A helical minibinder against an Ignicoccus AsnC family regulator

The surface we are looking at runs along a helix, across neighbouring strands and onto the loops beside them, mixing hydrophobic side chains with threonines and positive charges. It belongs to an AsnC family transcriptional regulator from Ignicoccus, or possibly to one domain of that protein, and our binder is a helical chain of 85 residues.

Here is the target: MPVEALVFMTVEPAAVTEIPEKLKKIEGVKEIYEVTGTYDFVIKMEGENYTELARVLREKVLKLPGVKRTTTSFIVAKHL

And here is the starting binder: SRARLYRIARELLEEYARILRNEYGVSDEEIRDNFLILMDEFDEFVDEIMENEEELSEEEMEREAREFLNEHFQNFVRFVRARQQ

Modelled complex:
């Protein structure tokens, strides 16, 4: 079954404008929201399975210059 | 100290791995992937808590570390259980 996650991300101030363009290039990144509050972005990711999503997250998303902190919430159910 | 926080993480991850494997049948590959994500996020947590060490006792820092690790573990268990239904 496909796996989906929401990644809540903070970034260095200098990276705010570059991060969305770099995220768009990553396969598996499906939605990118710039948000108010504690985080700078919320990103929806999809993968064929947990292992594939985890690898993309760690190897591509978390390695982007300027990423400070993430919190990853895997989607267990959609109610719409 | 940083060393103590990482010792706590090592001990808890050993216990978490036993539970995930024996009680939930999670593969070693998925346990490894989950733990790598957890440790990446824990590294940032440790950096933040150590920047504020003057405001927290060693005991308070250790309690917060245990809570951080357990919350991540419980979230993964919830994910695993939902997948098995």

Every structure and outcome here is computed, by comparing predicted interfaces, and none is measured.

The binder's second helix makes most of the starting contacts. It passes over the target's helical residues Y50, T51, A54, L57 and R58, then reaches the strand from K68 to T72. The binder's third helix rests on the target's Y50, V3, F74 and V76. Each variant is built on the running best, which for now is this starting design, and replacements always refer to the binder.

Variant 1. We begin with E29Q, L36D and F76V. By the model's reckoning, this is a far weaker binder than the running best. Beforehand, the binder's E29 lies against the target's T51, L36 against R58 and F76 against Y50. Afterwards, the model cannot place the binder with confidence, so there are no new contacts to read. Trading away a leucine and an aromatic ring may cost hydrophobic cover, but we cannot single out a replacement. We keep the starting design.

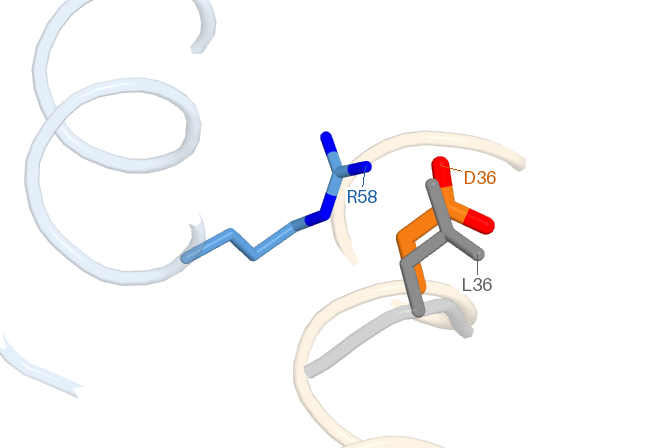
L36D beside the target's R58, with the old side chain in gray, the new one in orange and target residues in blue, as in all the close-ups. Dashes in these pictures mark polar contacts in a single prediction; the text counts only contacts that most of the models share.

Variant 2. Next come D33M, L36F and E48N. Predicted affinity for the target is higher than that of the running best. The binder's M33 still touches the target's T51 and A54 and now reaches R55, but it gives up the aspartate's hydrogen bond to T51 and its contact with Y50. F36 lies on the target's R58 as the leucine did, while the binder's I37 and D40 lose touch with that arginine. N48 lets go of the target's R69, whose salt bridge passes to the binder's E44. Such mixed changes do not explain the gain. All three replacements go forward in the new running best.

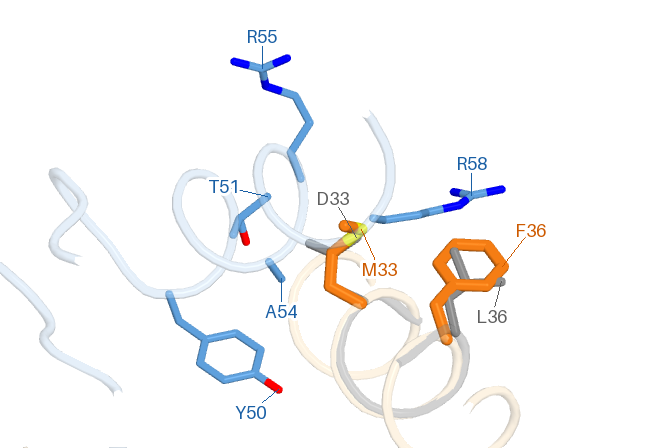
D33M and L36F with the target's Y50, T51, A54, R55 and R58.

Variant 3. For E29D, F36I and E41K together, the computed affinity declines steeply. No reliable bound arrangement emerges. In the running best, the binder's E29 touches the target's T51, F36 covers R58, and E41 accepts a hydrogen bond from the backbone of T72. Lysine cannot accept that bond, and it brings positive charge toward an already basic region. That makes E41K a plausible suspect, though it is not isolated, and the running best stands.

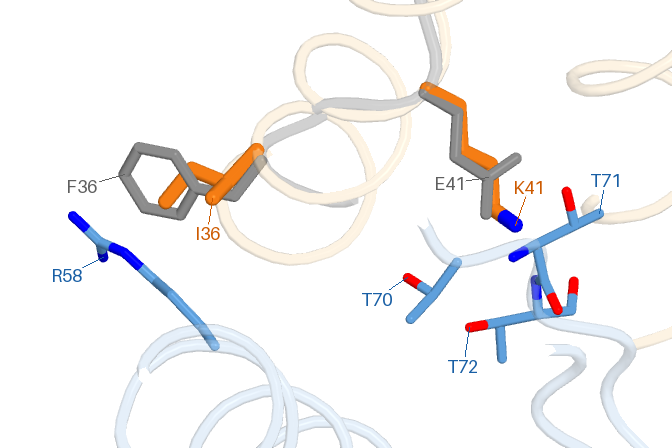
E41K and F36I, superposed on the earlier pose, with the target's R58, T70, T71 and T72.

Variant 4. Now take F36G with E44F. One would expect this variant to bind the target more tightly than the running best. The binder's F44 gives up the salt bridge to the target's R69 and spreads over V67, K68 and R69; the long carbon stems of lysine and arginine make a reasonable bed for a ring. G36 hydrogen-bonds to the target's R58 through its backbone. Meanwhile the binder's I37 and D40 regain R58, perhaps because the bulk at 36 is gone, and D40 again touches the target's L62. Either replacement could be responsible, and we carry both forward.

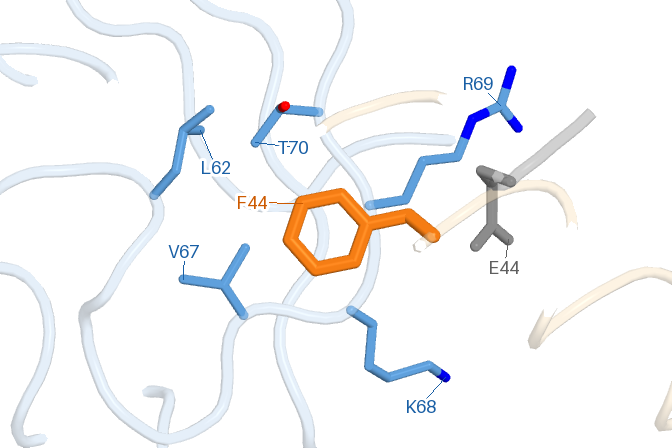
E44F with the target's L62, V67, K68, R69 and T70.

Variant 5. The predicted binding outcome for F44V, against the running best, is a large loss. Where the binder's phenylalanine spans the target's V67, K68 and R69, valine reaches only K68. Other contacts slip too, including the binder's I37 on the target's F74 and D40 on L62. This single replacement suggests that being hydrophobic is not enough at 44, and that reach matters. F44 stays.

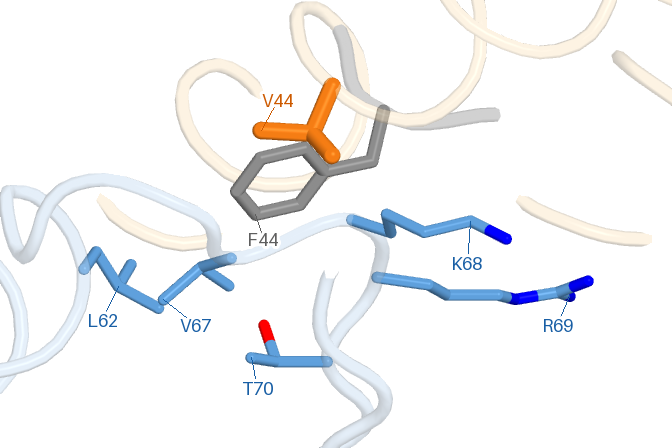
F44V with the target's L62, V67, K68, R69 and T70.

Variant 6. We move to the third helix with F76R and F79L. From what the model says, the pair likely diminishes binding a great deal. The binder's F76 rests on the target's Y50, which the arginine only grazes. At binder position 79, leucine keeps the target's Y50 and F74 but loses V3 and V76. Both replacements take a ring off a largely hydrophobic patch, a likely source of the loss, and neither is kept.

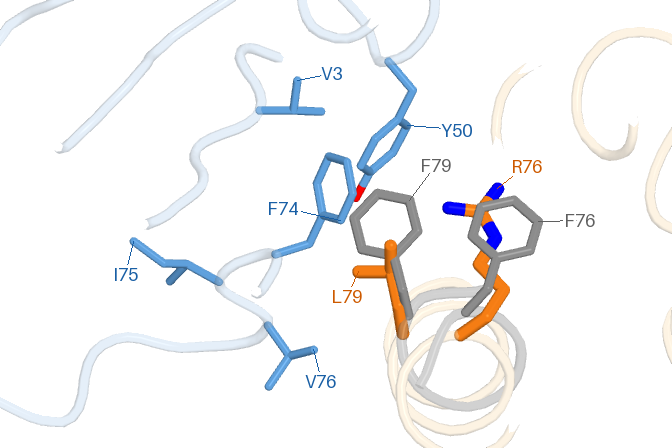
F79L and F76R with the target's V3, Y50, F74, I75 and V76.

Variant 7. Here we have E41D and F44L. By the model's reckoning, the variant is a much weaker binder than the running best. By now the binder's E41 hydrogen-bonds to the target's T70 and T72, including the T72 backbone, and lies against T71. Aspartate has the same charge but is a carbon shorter, and it holds only T70. L44 keeps the target's K68 and R69 but misses V67. Both side chains seem to fall short of the strand, though we cannot divide the cost between them. The running best is unchanged.

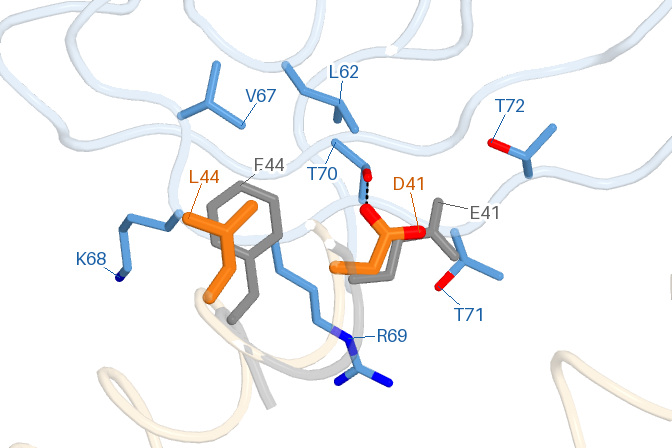
F44L and E41D with the target's L62 and V67 through T72.

Variant 8. With F79L alone, affinity appears lower in the prediction than for the running best. The binder's leucine touches the target's Y50, F74 and V76, but not V3, so the larger ring presumably fills this patch better. The drop is milder than in variant 6, which suggests that F76R adds a cost of its own there. We keep F79.

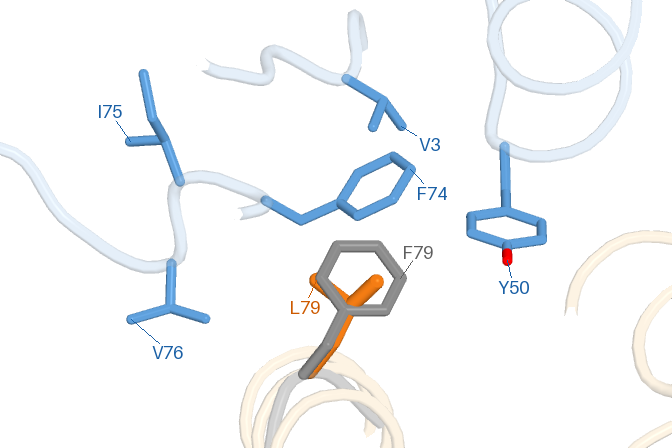
F79L with the target's V3, Y50, F74, I75 and V76.

Variant 9. For M33D, which restores the starting residue, the modelled affinity improves. The binder's aspartate gives up the methionine's contact with the target's R55, keeps T51 and A54, and recovers both Y50 and the hydrogen bond to T51. A short acceptor seems to suit the threonine hydroxyl better than a long hydrophobic chain does. So variant 2 may have gained despite its methionine: a successful group can carry an unhelpful member. D33 joins the running best.

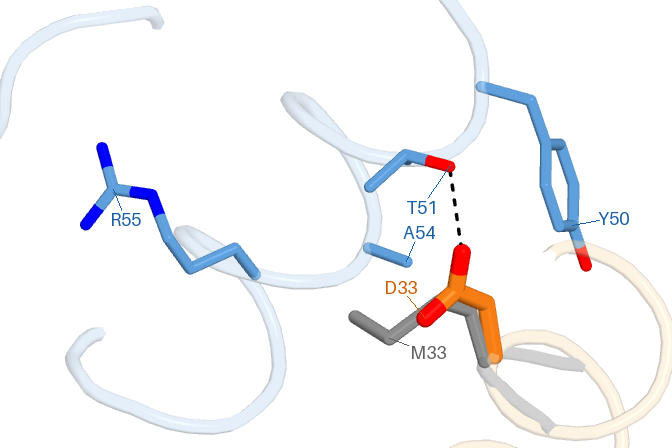
M33D with the target's Y50, T51, A54 and R55.

Variant 10. Consider R7Q with F76Y. One would expect this variant to bind about as tightly as the running best. Binder position 7, in the first helix, has no lasting contact with the target as either residue. The binder's Y76 sits on the target's Y50 just as phenylalanine does, so the ring appears to be what counts, with the hydroxyl tolerated. Neither replacement is adopted.

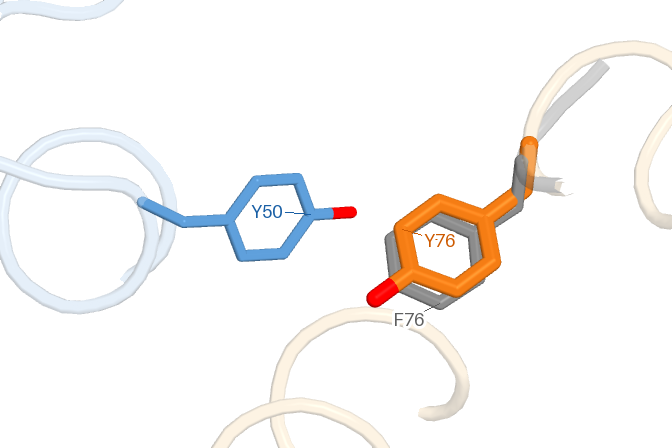
F76Y with the target's Y50.

Variant 11. For A82M, the computed binding outcome against the running best is roughly a wash. Alanine and methionine both touch the target's V76, and the longer side chain finds no further partner. This end of the third helix apparently has room to spare but little to offer, and the binder keeps A82.

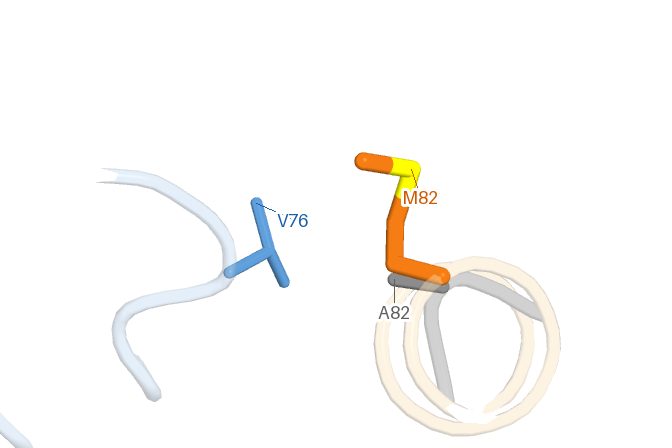
A82M with the target's V76.

Variant 12. Now I37M and R83K. From what the model says, they likely weaken binding sharply. The binder's I37 nestles among the target's A54, L57, R58 and F74; methionine keeps these and adds Y50. At binder position 83, a glancing contact with the target's Y50 gives way to one with M1. The contacts do not account for the loss. A flexible methionine may fit less snugly than a branched isoleucine, but it is not tested alone, and we drop both replacements.

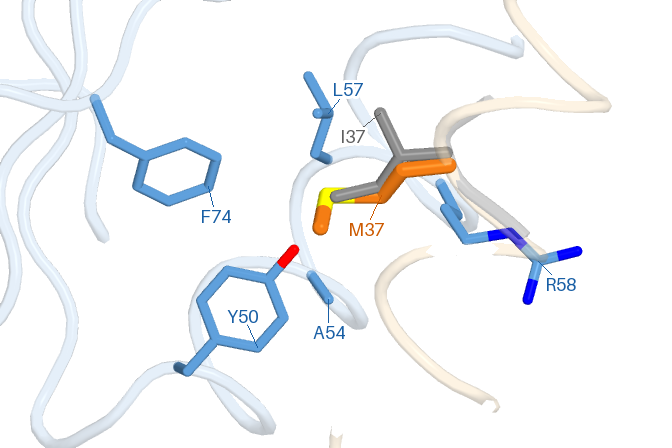
I37M with the target's Y50, A54, L57, R58 and F74.

Variant 13. With D40E and F44E, the model reckons we have a far weaker binder than the running best. The binder's longer acid at 40 forms its salt bridge with the target's K63 instead of R58. E44 hydrogen-bonds to the target's T70 but leaves V67 uncovered. Elsewhere, the binder's G36 loses its bond to R58, I37 loses L57, and E41 loses its bond to T70. The new polar contacts apparently cannot repay the ones they displace, so D40 and F44 remain.

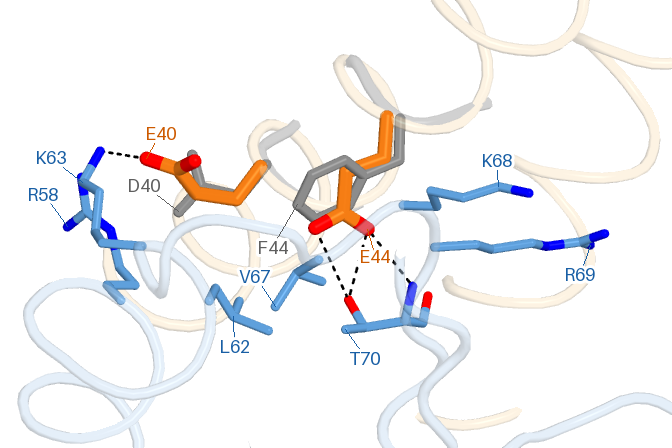
F44E and D40E with the target's R58, L62, K63 and V67 through T70.

Variant 14. For G36L with N70Q, predicted affinity is much lower than that of the running best. The binder's L36 keeps the backbone hydrogen bond to the target's R58 and adds side-chain contact with it. Binder position 70, in the third helix, stays clear of the target before and after. Nothing in these contacts explains the drop. Since only 36 is at the interface, crowding near R58 is a reasonable guess, but N70Q could act through the binder's fold. We stay with the running best.

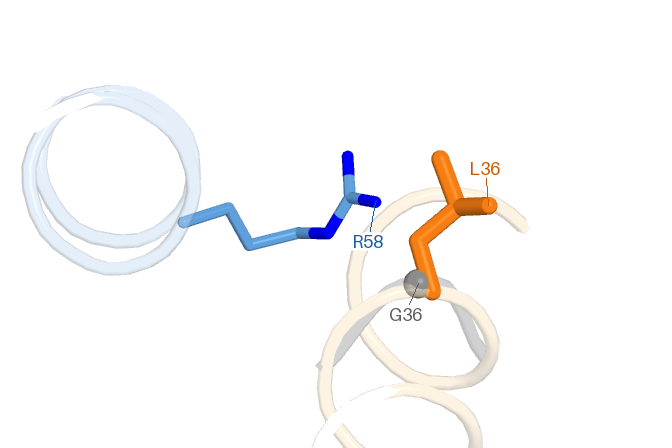
G36L with the target's R58.

Variant 15. For D33S with N34Q, the computed affinity declines. The binder's S33 keeps the hydrogen bond to the target's T51 and still touches Y50, but no longer lies against T51 or A54. Q34 bonds to and rests on the target's Y50 as asparagine does. The visible loss is at 33, suggesting that the hydrogen bond is only part of what aspartate offers, although the longer amide at 34 may also cost something. Neither goes forward.

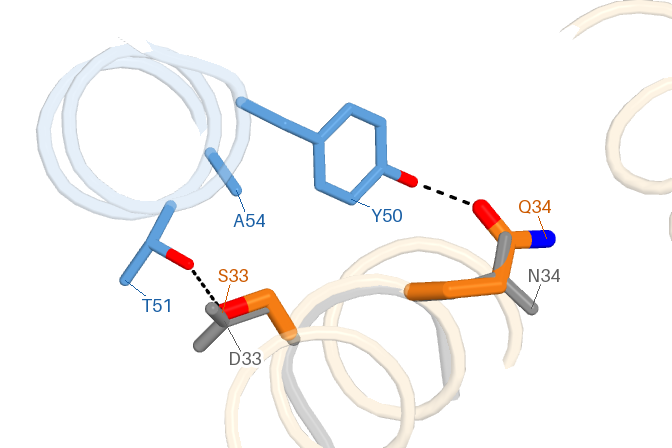
D33S and N34Q with the target's Y50, T51 and A54.

Variant 16. One would expect the E29Y variant to bind about as tightly as the running best. The binder's E29 now only brushes the target's T51, and tyrosine finds no consistent partner at all. The position seems to lie beyond the working edge of the interface, and we leave it as glutamate.

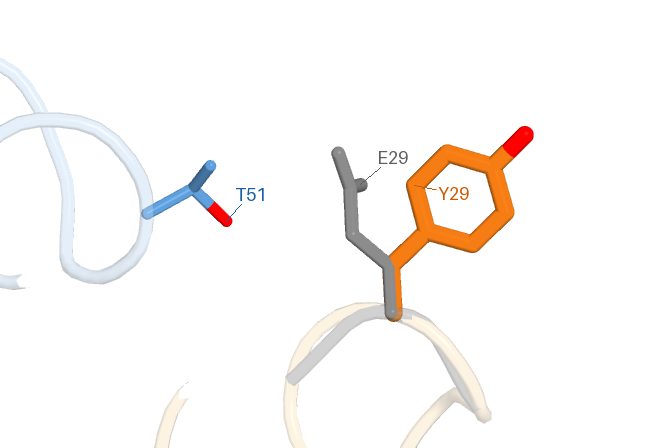
E29Y with the target's T51.

Variant 17. The predicted binding outcome for G36D with F76L is a heavy loss against the running best. The model finds no convincing placement for the binder, where previously its G36 bonds to the target's R58 and its F76 rests on Y50. An acid beside an arginine sounds attractive, but as in variant 1 it arrives together with the loss of the ring at 76, so we cannot tell which matters. Both replacements are set aside.

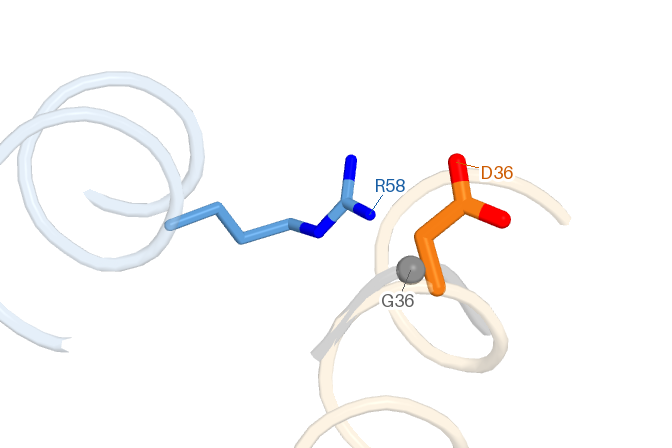
G36D with the target's R58.

Variant 18. From what the model says, F44Y likely diminishes binding. The binder's tyrosine keeps the ring's contacts with the target's V67, K68 and R69, and adds a hydrogen bond to the backbone of L62. The contacts alone would not suggest a loss. Perhaps the hydroxyl costs more to strip of water than its bond returns, or nudges the ring out of position. F44 is retained.

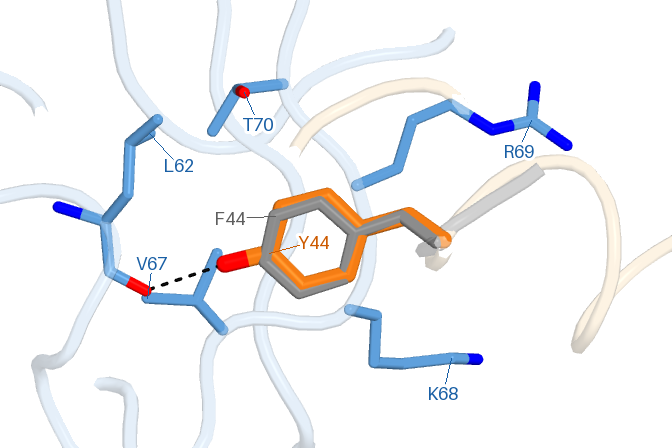
F44Y with the target's L62, V67, K68, R69 and T70.

The best design overall is therefore variant 9, which differs from the start by L36G, E44F and E48N. It is predicted to bind far better than the starting design, with a confidently modelled interface.

Here is its sequence: SRARLYRIARELLEEYARILRNEYGVSDEEIRDNFGILMDEFDFFVDNIMENEEELSEEEMEREAREFLNEHFQNFVRFVRARQQ

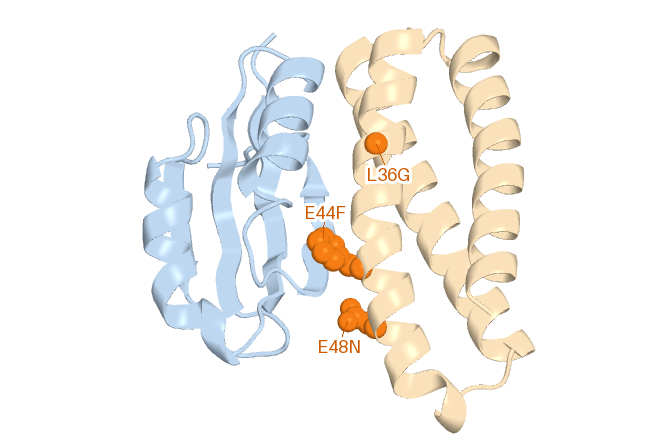
The whole final complex, with the target in pale blue, the binder in pale orange and the side chains that differ from the start as orange spheres.

So what does this target want? Along the binder's second helix, the predictions favor aspartate at 33 to bond with the target's T51, and phenylalanine at 44 to cover V67, K68 and R69. Both are supported by single replacements. With less direct support, they favor asparagine at 34 against the target's Y50, glycine at 36 and aspartate at 40 around R58, isoleucine at 37 among A54, L57 and F74, and a glutamate at 41 long enough to reach T70 and T72.

On the third helix, they favor phenylalanine at 79 for the target's hydrophobic patch and an aromatic ring at 76 against Y50. Binder positions 7, 29 and 82 accept the replacements seen with little effect, and the salt bridge from 48 appears dispensable.

The predictions argue against smaller or more polar residues at 44, shrinking 79 and putting methionine at 33. More tentatively, they discourage removing the ring at 76, adding bulk back at 36, and changing the length or charge of the acids at 40 and 41. On this surface, an extra contact is no guarantee of a predicted gain.